Researcher: The target is Stage 0 sporulation protein A homolog: MKKKKILIVDDELKIRILLKDFLEAEGFIVLESPDGKHALDIFHESSKTIDLILLDVMIPEYDGWTVCREIRKASNVPIIMLTARGEDFDEVHGFEIGADDYVKKPIKPTALIARINALFRRINKDNLNYNGLEINDTSHIVKVNNEEVALGPKEYTLLLTLVKNEGKILSRNQLINMIWGYDYYGGTRMIDTNINRLRIKLGEKGNSITTVRGFGYKFEGQL

The starting nanobody is: EVQLVESGGGLVKPGGSLRLSCAASGFSVDTGPMAWFRQAPGKEREFVSAIMIAGYTHYARSVKGRFTISRDNAKNSLYLQMNSLRAEDTAVYYCAAEPRNPGAYGGMAYFYWGQGTLVTVSS

Co-folded model of the target and the binder:
């Protein structure tokens, strides 16, 4: 079981101590930085192991907006901005910087933890659920109404491709390129065969894969 | 291809209400932050409201309590309910999105704008 690692960037020691105590009690591993320069150094050394960043706007060296912008050049790691009460969010680049959420000070630790957990649930793509169709993108397990469905590798990739592009019509040529790659020389009929096999294996959830005659296929997650 | 198409703008009396819609295509509206901005004649574009990936909402001080942002994942749309409209709310309103669709095109955030819809609040 892997503990999530959170970086706290705030120049106020009392705030860092408070947040660290609450986050560790919730089972998180905590890293700390007192300013923007150290935050970027830590991020560059540990970027693939940091699961979320709590980033104060008003910090020395580089302000929090600048730090967020720099991190976004290289990473989609979740960032929650900790803003001063009042005007910082309304007047300064709040949405355009690429942060995932904003929390006003004074910080209520239990509310912050709830926001962290909600964010982890939303950006975690491991468990997709469409009204009884469940797809775990890490384990490659697919369930229909809580029963595991055995899919071949190409069938799984086809399902995941359609689901991740919900609402879009994907042509047969697009699906071939995405699933079999550019080395494929067969006709497009193989897509139809795999769609049919997939629909059969999904049972009632097979109806979520819609044929758009003359154009291709799409996934519609509603019943 | 990501597209955002706003609608629902029009002429309304002070104190009235309008509901703006933003139909999204090319991504799912729940995969990243979405927002409304506005631009009044002769002024810079300003923030109005945002809904974050986890569903938390934020409002500019000038609209808090009067405007409500929401999204509908089934219709793949963002909404702005505008109540108690004032003359100073007159502007072109823009939908904006920063989708995080890691399965499609590499996972980097990209900022998209709609074409805008005009709201006029006048007697």
């Amino acid at each position: 079981m892997k503990k999530k690692k959170i970086l706290i960037v705030d120049d106020e020691l009392k705030i860092r101590i408070l947040l660290k105590d609450f986050l560790e009690a919730e089972g998180f591993i905590v890293l700390e930085s007192p300013d923007g320069k150290h935050a970027l150094d830590i991020f560059h050394e540990s970027s693939k192991t940091i699961d979320l960043i709590l980033l104060d706007v008003m910090i020395p060296e580089y302000d929090g907006w600048t730090v967020c912008r720099e991190i976004r050049k290289a990473s989609n790691v979740p960032i929650i901005m900790l803003t001063a009460r009042g005007e910082d969010f309304d007047e300064v680049h709040g949405f355009e910087i690429g942060a995932d959420d904003y929390v006003k000070k004074p910080i209520k630790p239990t509310a912050l933890i709830a926001r962290i957990n909600a964010l982890f649930r939303r950006i975690n793509k491991d468990n997709l659920n469409y009204n009884g169709l469940e797809i775990n993108d890490t384990s490659h397990i697919v369930k229909v109404n809580n029963e595991e469905v055995a899919l071949g590798p190409k069938e799984y990739t086809l399902l995941l491709t359609l689901v991740k592009n919900e609402g879009k019509i994907l042509s047969r040529n697009q699906l071939i390129n995405m699933i079999w790659g550019y080395d494929y020389y067969g006709g497009t009929r193989m897509i139809d065969t795999n769609i049919n096999r997939l629909r059969i294996k999904l049972g009632e959830k097979g109806n979520s894969i819609t044929t758009v005659r003359g154009f291709g296929y799409k996934f519609e997650g509603q019943l | 291809e990501v597209q955002l198409v706003e609608s629902g703008g029009g002429l309304v009396k002070p104190g009235g209400s309008l509901r703006l819609s933003c139909a999204a295509s090319g991504f799912s509206v729940d995969t990243g932050p979405m927002a409304w901005f506005r631009q009044a004649p002769g002024k810079e574009r300003e923030f109005v409201s945002a809904i974050m990936i986890a569903g938390y909402t934020h409002y500019a001080r000038s609209v808090k309590g009067r405007f409500t942002i929401s999204r509908d994942n089934a219709k793949n749309s963002l909404y702005l309910q505008m109540n108690s409209l004032r003359a100073e709310d007159t502007a072109v309103y823009y939908c904006a999105a920063e989708p995080r669709n890691p399965g499609a095109y590499g996972g980097m955030a990209y900022f998209y704008w709609g074409q805008g819809t005009l709201v006029t609040v006048s007697s």

Modeller: All structures and binding effects here are computed, and none has been checked by experiment.

Researcher: Numbering each chain sequentially, what does the first step, M52L in CDR2, do?

Modeller: M52L is expected to give a weaker binder. The nanobody's Met52 lies against the target's Asp100, Asp101 and Tyr102, whereas the leucine variant cannot be placed reliably. A flexible, unbranched side chain may suit this surface better. The starting design remains the current lead.

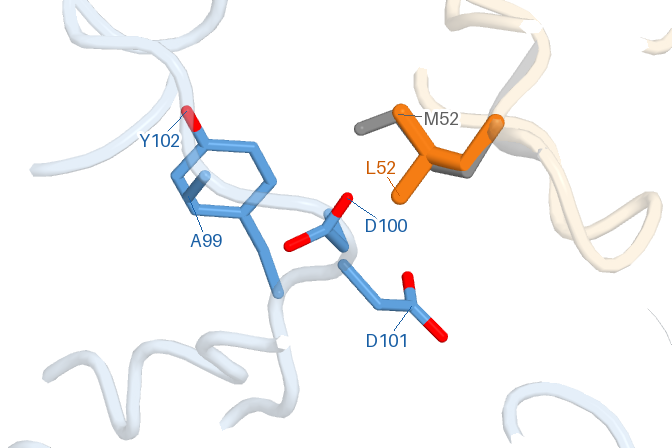
M52L is overlaid on the earlier pose, with the old side chain gray, the new one orange, and target residues Ala99, Asp100, Asp101 and Tyr102 blue. Dashes in these pictures mark polar contacts in a single prediction; a bond that most other predictions lack is treated as absent in the text.

Researcher: What about Y110N in CDR3?

Modeller: Y110N is superior by the score and becomes the current lead. Neither tyrosine nor asparagine touches the target consistently here. The nanobody shifts its pose, but the contacts do not explain the gain.

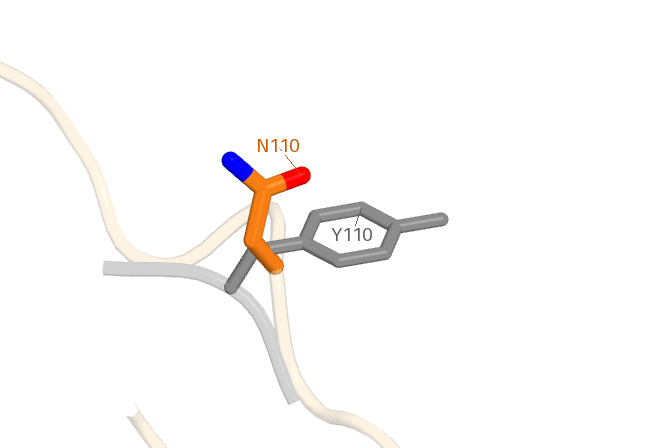
Y110N is shown with the old binder overlaid on the new pose and no target residue near enough to draw.

Researcher: How does S28N/H58N fare, in CDR1 and CDR2?

Modeller: It is far inferior by the score and is dropped. Beforehand, the binder's Ser28 only grazes target Asn129 and Glu134, while its His58 rests against target Tyr102. The variant has no dependable pose. Losing the histidine ring could be costly, but the two mutations cannot be separated.

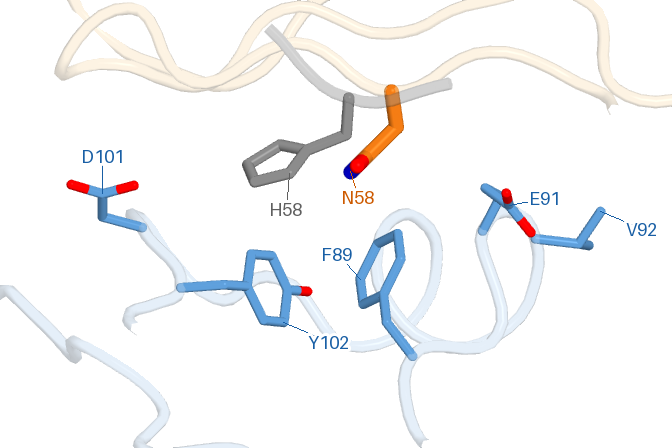
H58N is shown with target Phe89, Glu91, Val92, Asp101 and Tyr102.

Researcher: And S28Y on its own?

Modeller: Predicted binding is about the same, so the current lead keeps Ser28. In a shifted pose, the tyrosine reaches target His140 and Tyr156 and hydrogen-bonds to the backbone of target Pro153. Serine's glancing contact becomes a fuller one, yet more contact need not mean a better design.

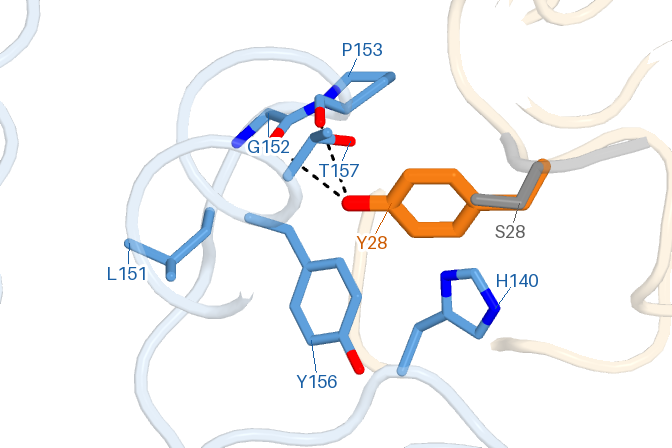
S28Y is shown in the new pose with target His140, Pro153 and Tyr156.

Researcher: What happens with A35W in CDR1?

Modeller: A weaker binder is expected, and Ala35 stays. Its methyl group sits against target Phe95, and with tryptophan the placement of the nanobody becomes uncertain. The likely reading is that there is too little room for an indole ring beside that phenylalanine.

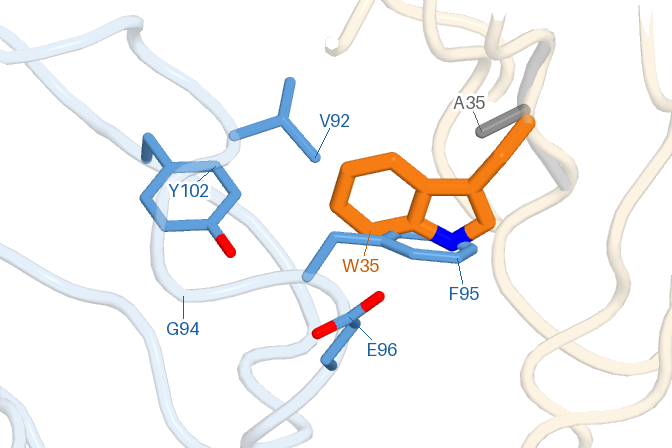
A35W is overlaid on the earlier pose near target Val92, Phe95, Glu96 and Tyr102.

Researcher: What comes of G106S/F111H, both in CDR3?

Modeller: This pair is superior by the score and joins Y110N in the current lead. The binder's Gly106 only brushes target Arg72, Ala74 and Ser75, whereas serine hydrogen-bonds to the backbone of target Glu166. At binder position 111, histidine keeps phenylalanine's contacts with target Phe95 and Glu96. The binder's Ala96 also gains contact with target Phe95, and its Tyr105 with target Lys164. The new hydrogen bond may help, though neither mutation can take the credit alone.

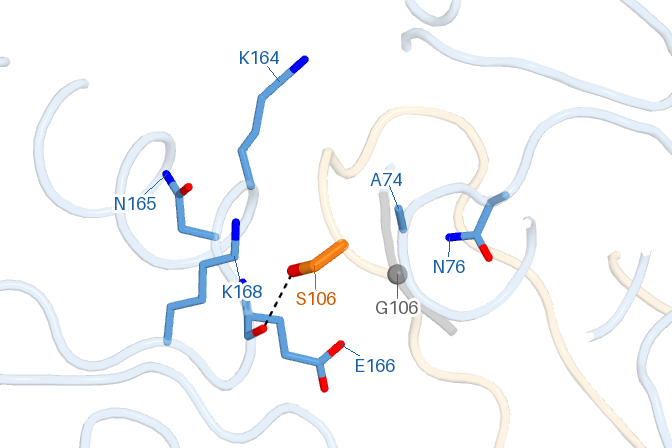
G106S is shown with target Ala74, Asn76, Lys164 and Glu166.

Researcher: How about G32R/M108R, in CDR1 and CDR3?

Modeller: The variant is expected to be a much stronger binder and becomes the current lead. Neither old residue has a lasting contact with the target. Now the binder's Arg108 lies against target Glu96 and forms a salt bridge with it, while its Arg32 just reaches target Thr138.

The pose shifts too. Binder Thr31 meets target Lys125 and hydrogen-bonds to target Asp126, although some contacts go, including a hydrogen bond from binder His58 to target Asp101. Charge pairing is a plausible contributor, but the gain belongs to both mutations together.

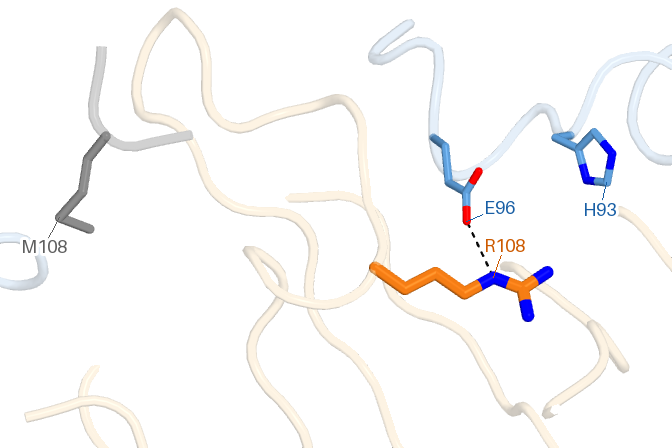
M108R is shown in the new pose with target His93 and Glu96.

Researcher: What does F27T/D30S do in CDR1?

Modeller: By the score it is far inferior, so it is not kept. The binder's Phe27 leans on target Thr138, and its Asp30 forms salt bridges with target Arg122 and Lys125. Threonine holds no consistent contact, and serine only skims that arginine. Binder Thr31 also loses its hold on target Lys125 and Asp126. Removing a negative charge beside two basic residues probably hurts, although this step does not isolate it.

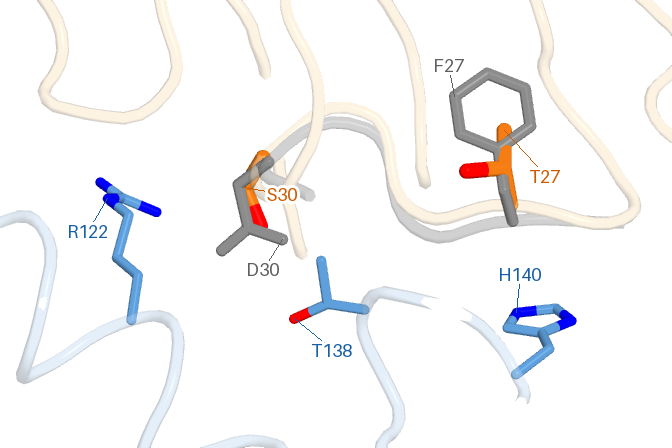
F27T/D30S is shown in the new pose with target Arg122, Thr138 and His140.

Researcher: And R32Y/Y105E, in CDR1 and CDR3?

Modeller: A much weaker binder is expected, and the current lead stands. Binder position 32 stays peripheral, brushing target Asn129 instead of Thr138. The binder's Tyr105 lies against target Arg72, Asn76 and Gly98, but glutamate meets target Lys48 in a shifted pose. The salt bridge from binder Asp30 to target Lys125 is lost as well. The aromatic ring may help seat CDR3, though either mutation could be responsible.

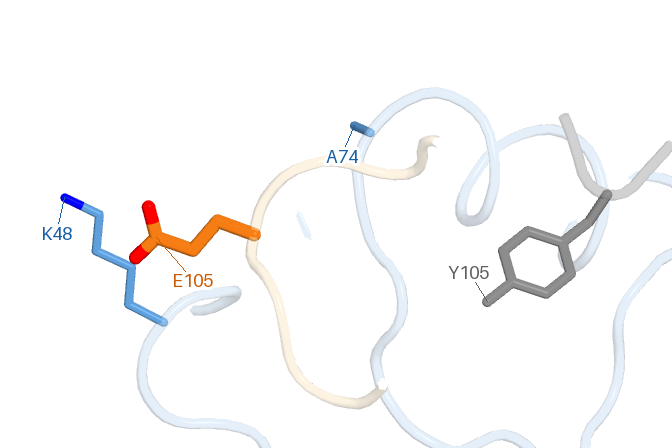
Y105E is shown in the new pose with target Lys48 and Ala74.

Researcher: What is the effect of E98R in CDR3?

Modeller: E98R is inferior by the score and is set aside. The binder's Glu98 touches target Phe95 and Gly98 and sits near the like charge of target Asp100. Arginine forms a salt bridge with that aspartate and hydrogen-bonds to the backbone of target Gly98 and Ala99. However, it approaches the positive target Arg72 and gives up the Phe95 contact, while binder Arg100 loses a hydrogen bond to the backbone of target Asn76. These costs may outweigh the new bridge.

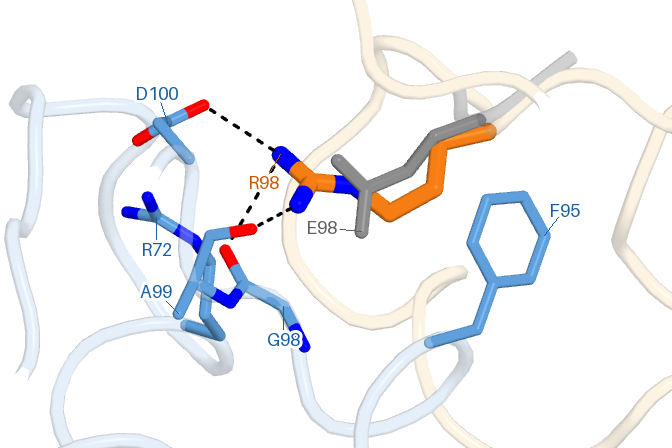
E98R is shown with target Arg72, Phe95, Gly98, Ala99 and Asp100.

Researcher: Where does Y56D/G103Q, in CDR2 and CDR3, come out?

Modeller: It is far inferior by the score, and neither mutation is retained. The binder's Tyr56 rests on target Arg115. Aspartate forms a salt bridge there but also comes near the negative target Asp101. Meanwhile, binder Gly103 shares a backbone hydrogen bond with target Arg72, whereas glutamine touches target Pro153 instead. Charge repulsion, loss of glycine's backbone freedom, or both could account for the result.

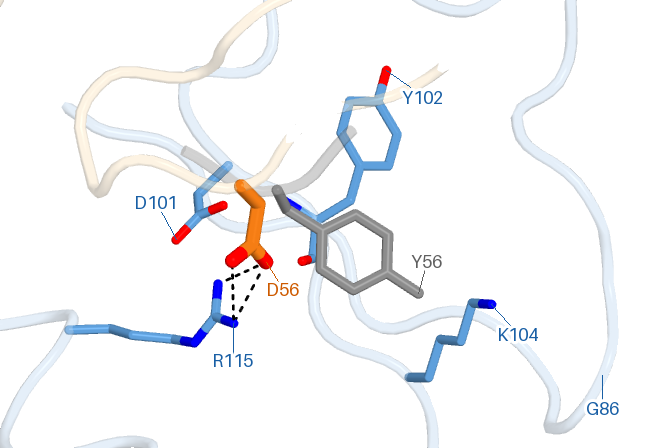
Y56D is shown with target Asp101, Tyr102, Lys104 and Arg115.

Researcher: What about R32E/A54Y, in CDR1 and CDR2?

Modeller: This is expected to be a much weaker binder, so the current lead is unchanged. Glutamate at binder position 32 loses the faint contact with target Thr138. The binder's Ala54 sits against target Arg115, while tyrosine hydrogen-bonds to target Asp101 and spreads across the target's Ala118, Leu119 and Arg122. The pose moves, and binder Asp30 and Thr31 lose their links to target Lys125 and Asp126. The added bulk may displace CDR1, but the charge reversal could also contribute.

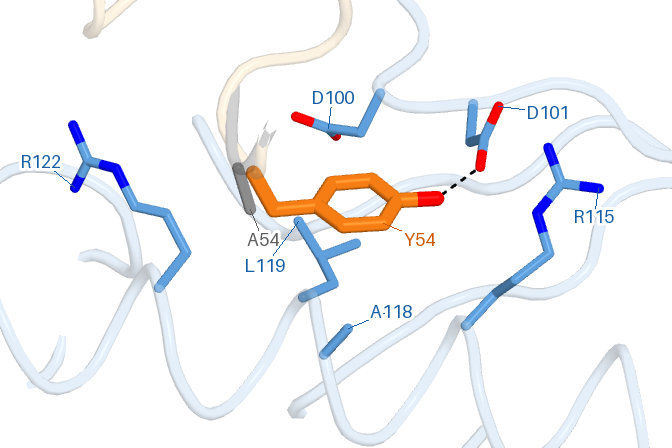
A54Y is shown in the new pose with target Asp101, Arg115, Ala118, Leu119 and Arg122.

Researcher: How does D30S fare alone?

Modeller: D30S is far inferior by the score and is rejected. The salt bridges to target Arg122 and Lys125 give way to slight contact with target Arg122 and Asp126. Binder Thr31 again loses its partners, and binder Ile53 loses a backbone hydrogen bond to the same arginine. With the mutation isolated, it is reasonable to infer that the carboxylate anchors CDR1 and supports nearby contacts.

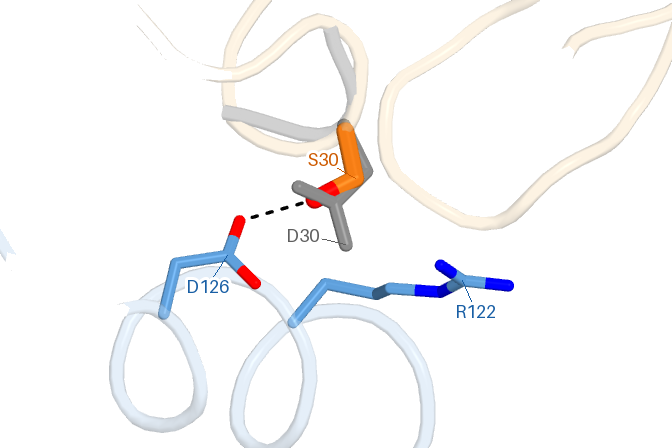
D30S is shown in the new pose with target Arg122 and Asp126.

Researcher: And Y105Q in CDR3?

Modeller: The prediction is a weaker binder, so Tyr105 stays. Its contacts with target Arg72, Asn76 and Gly98 disappear, and glutamine finds no regular partner, although binder Gly107 gains a backbone hydrogen bond with target Glu96. A broad ring seems to cover this patch better than a flexible polar chain, which also fits the earlier glutamate variant.

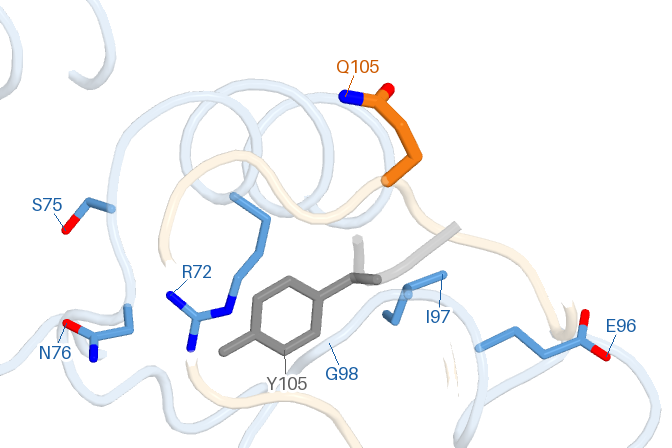
Y105Q is shown with target Arg72, Asn76, Glu96 and Gly98.

Researcher: What does Y56S do in CDR2?

Modeller: Y56S is expected to make a stronger binder and enters the current lead. Tyrosine's contact with target Arg115 is exchanged for a hydrogen bond from serine to target Asp101. That aspartate also gains contact with binder Ala54 and a hydrogen bond from the backbone of binder Gly55. A small, neutral donor may let the loop settle around the carboxylate, which the aspartate of Y56D would tend to repel.

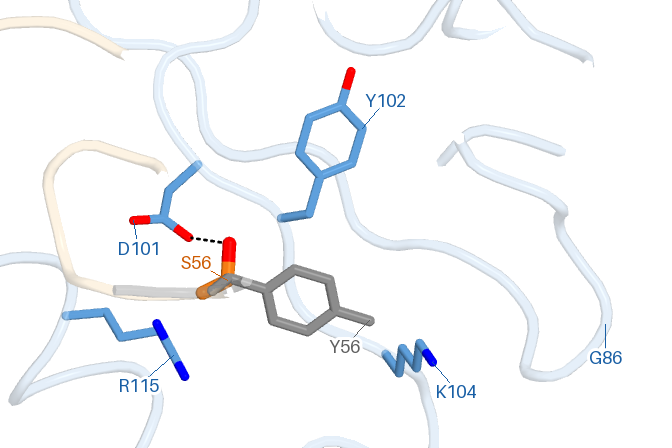
Y56S is shown with target Asp101, Tyr102, Lys104 and Arg115.

Researcher: What happens with H58Y in the same loop?

Modeller: It is inferior by the score, and His58 is retained. Histidine lies against both Phe89 and Tyr102 of the target. Tyrosine keeps the first contact but swaps the second for a hydrogen bond to that residue's backbone. Binder Ser56 gains a hydrogen bond to target Arg115, yet binder Ala54 loses its backbone bonds to target Asp101 and Arg115. The larger ring may unsettle the loop.

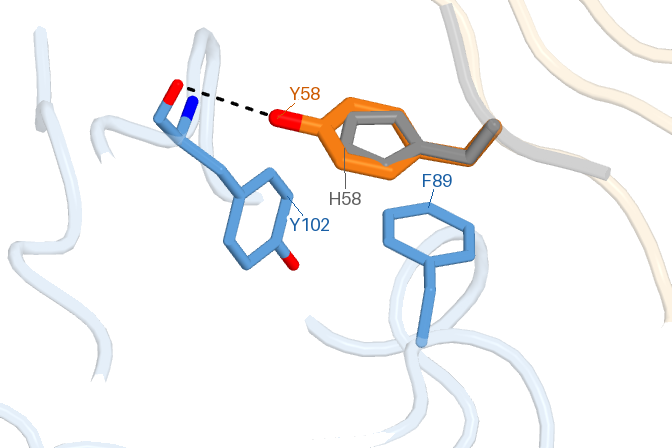
H58Y is shown with target Phe89 and Tyr102.

Researcher: And M52G, also in CDR2?

Modeller: M52G is expected to yield a weaker binder and is not carried forward. Methionine spans target Phe89, Asp100, Asp101 and Tyr102, while glycine scarcely reaches the aspartates. Nearby contacts rearrange, with binder Pro33 meeting target Asp100 and binder Ala50 leaving target Phe89. Together with M52L, this suggests that both side-chain length and shape matter here.

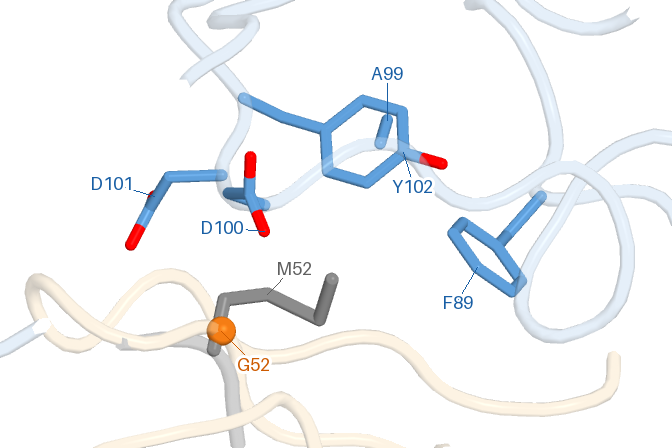
M52G is shown with target Phe89, Ala99, Asp100, Asp101 and Tyr102.

Researcher: Which design is best overall?

Modeller: The one carrying G32R/Y56S/G106S/M108R/Y110N/F111H is far superior to the start by the score, and its interface is predicted with confidence.

Its sequence is: EVQLVESGGGLVKPGGSLRLSCAASGFSVDTRPMAWFRQAPGKEREFVSAIMIAGSTHYARSVKGRFTISRDNAKNSLYLQMNSLRAEDTAVYYCAAEPRNPGAYSGRANHYWGQGTLVTVSS

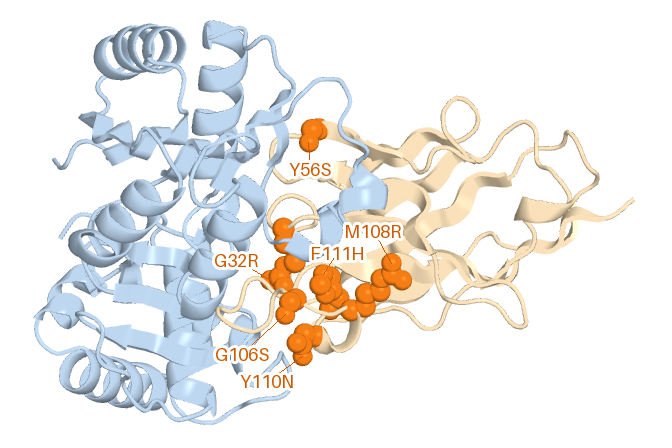
The final complex shows the target in pale blue and the binder in pale orange, with side chains that differ from the start as orange spheres.

Researcher: What does this target want from a binder?

Modeller: The predictions favor close packing around its exposed aromatic residues. Target Phe95 is met by the binder's Pro33, Ala35, Phe37, Ala96 and His111, with position 35 best kept small. Target Phe89 and Tyr102 suit methionine at binder position 52 and histidine at 58, while an aromatic ring at binder position 105 covers target Arg72 and Gly98.

They also favor matched polar groups: an acid at binder position 30 for target Arg122 and Lys125, and a small, neutral hydrogen-bond donor at 56 for target Asp101. Binder Arg100 pairs with target Asp100, and binder Arg108 with target Glu96, though the benefit of M108R is seen only alongside G32R.

The predictions argue against removing the binder's charge at 30 or its ring at 105, enlarging 35 or 58, and trimming or branching 52. They also discourage a new salt bridge that brings a like charge close, as with binder Arg98, and new contacts that come at the expense of the CDR1 anchor.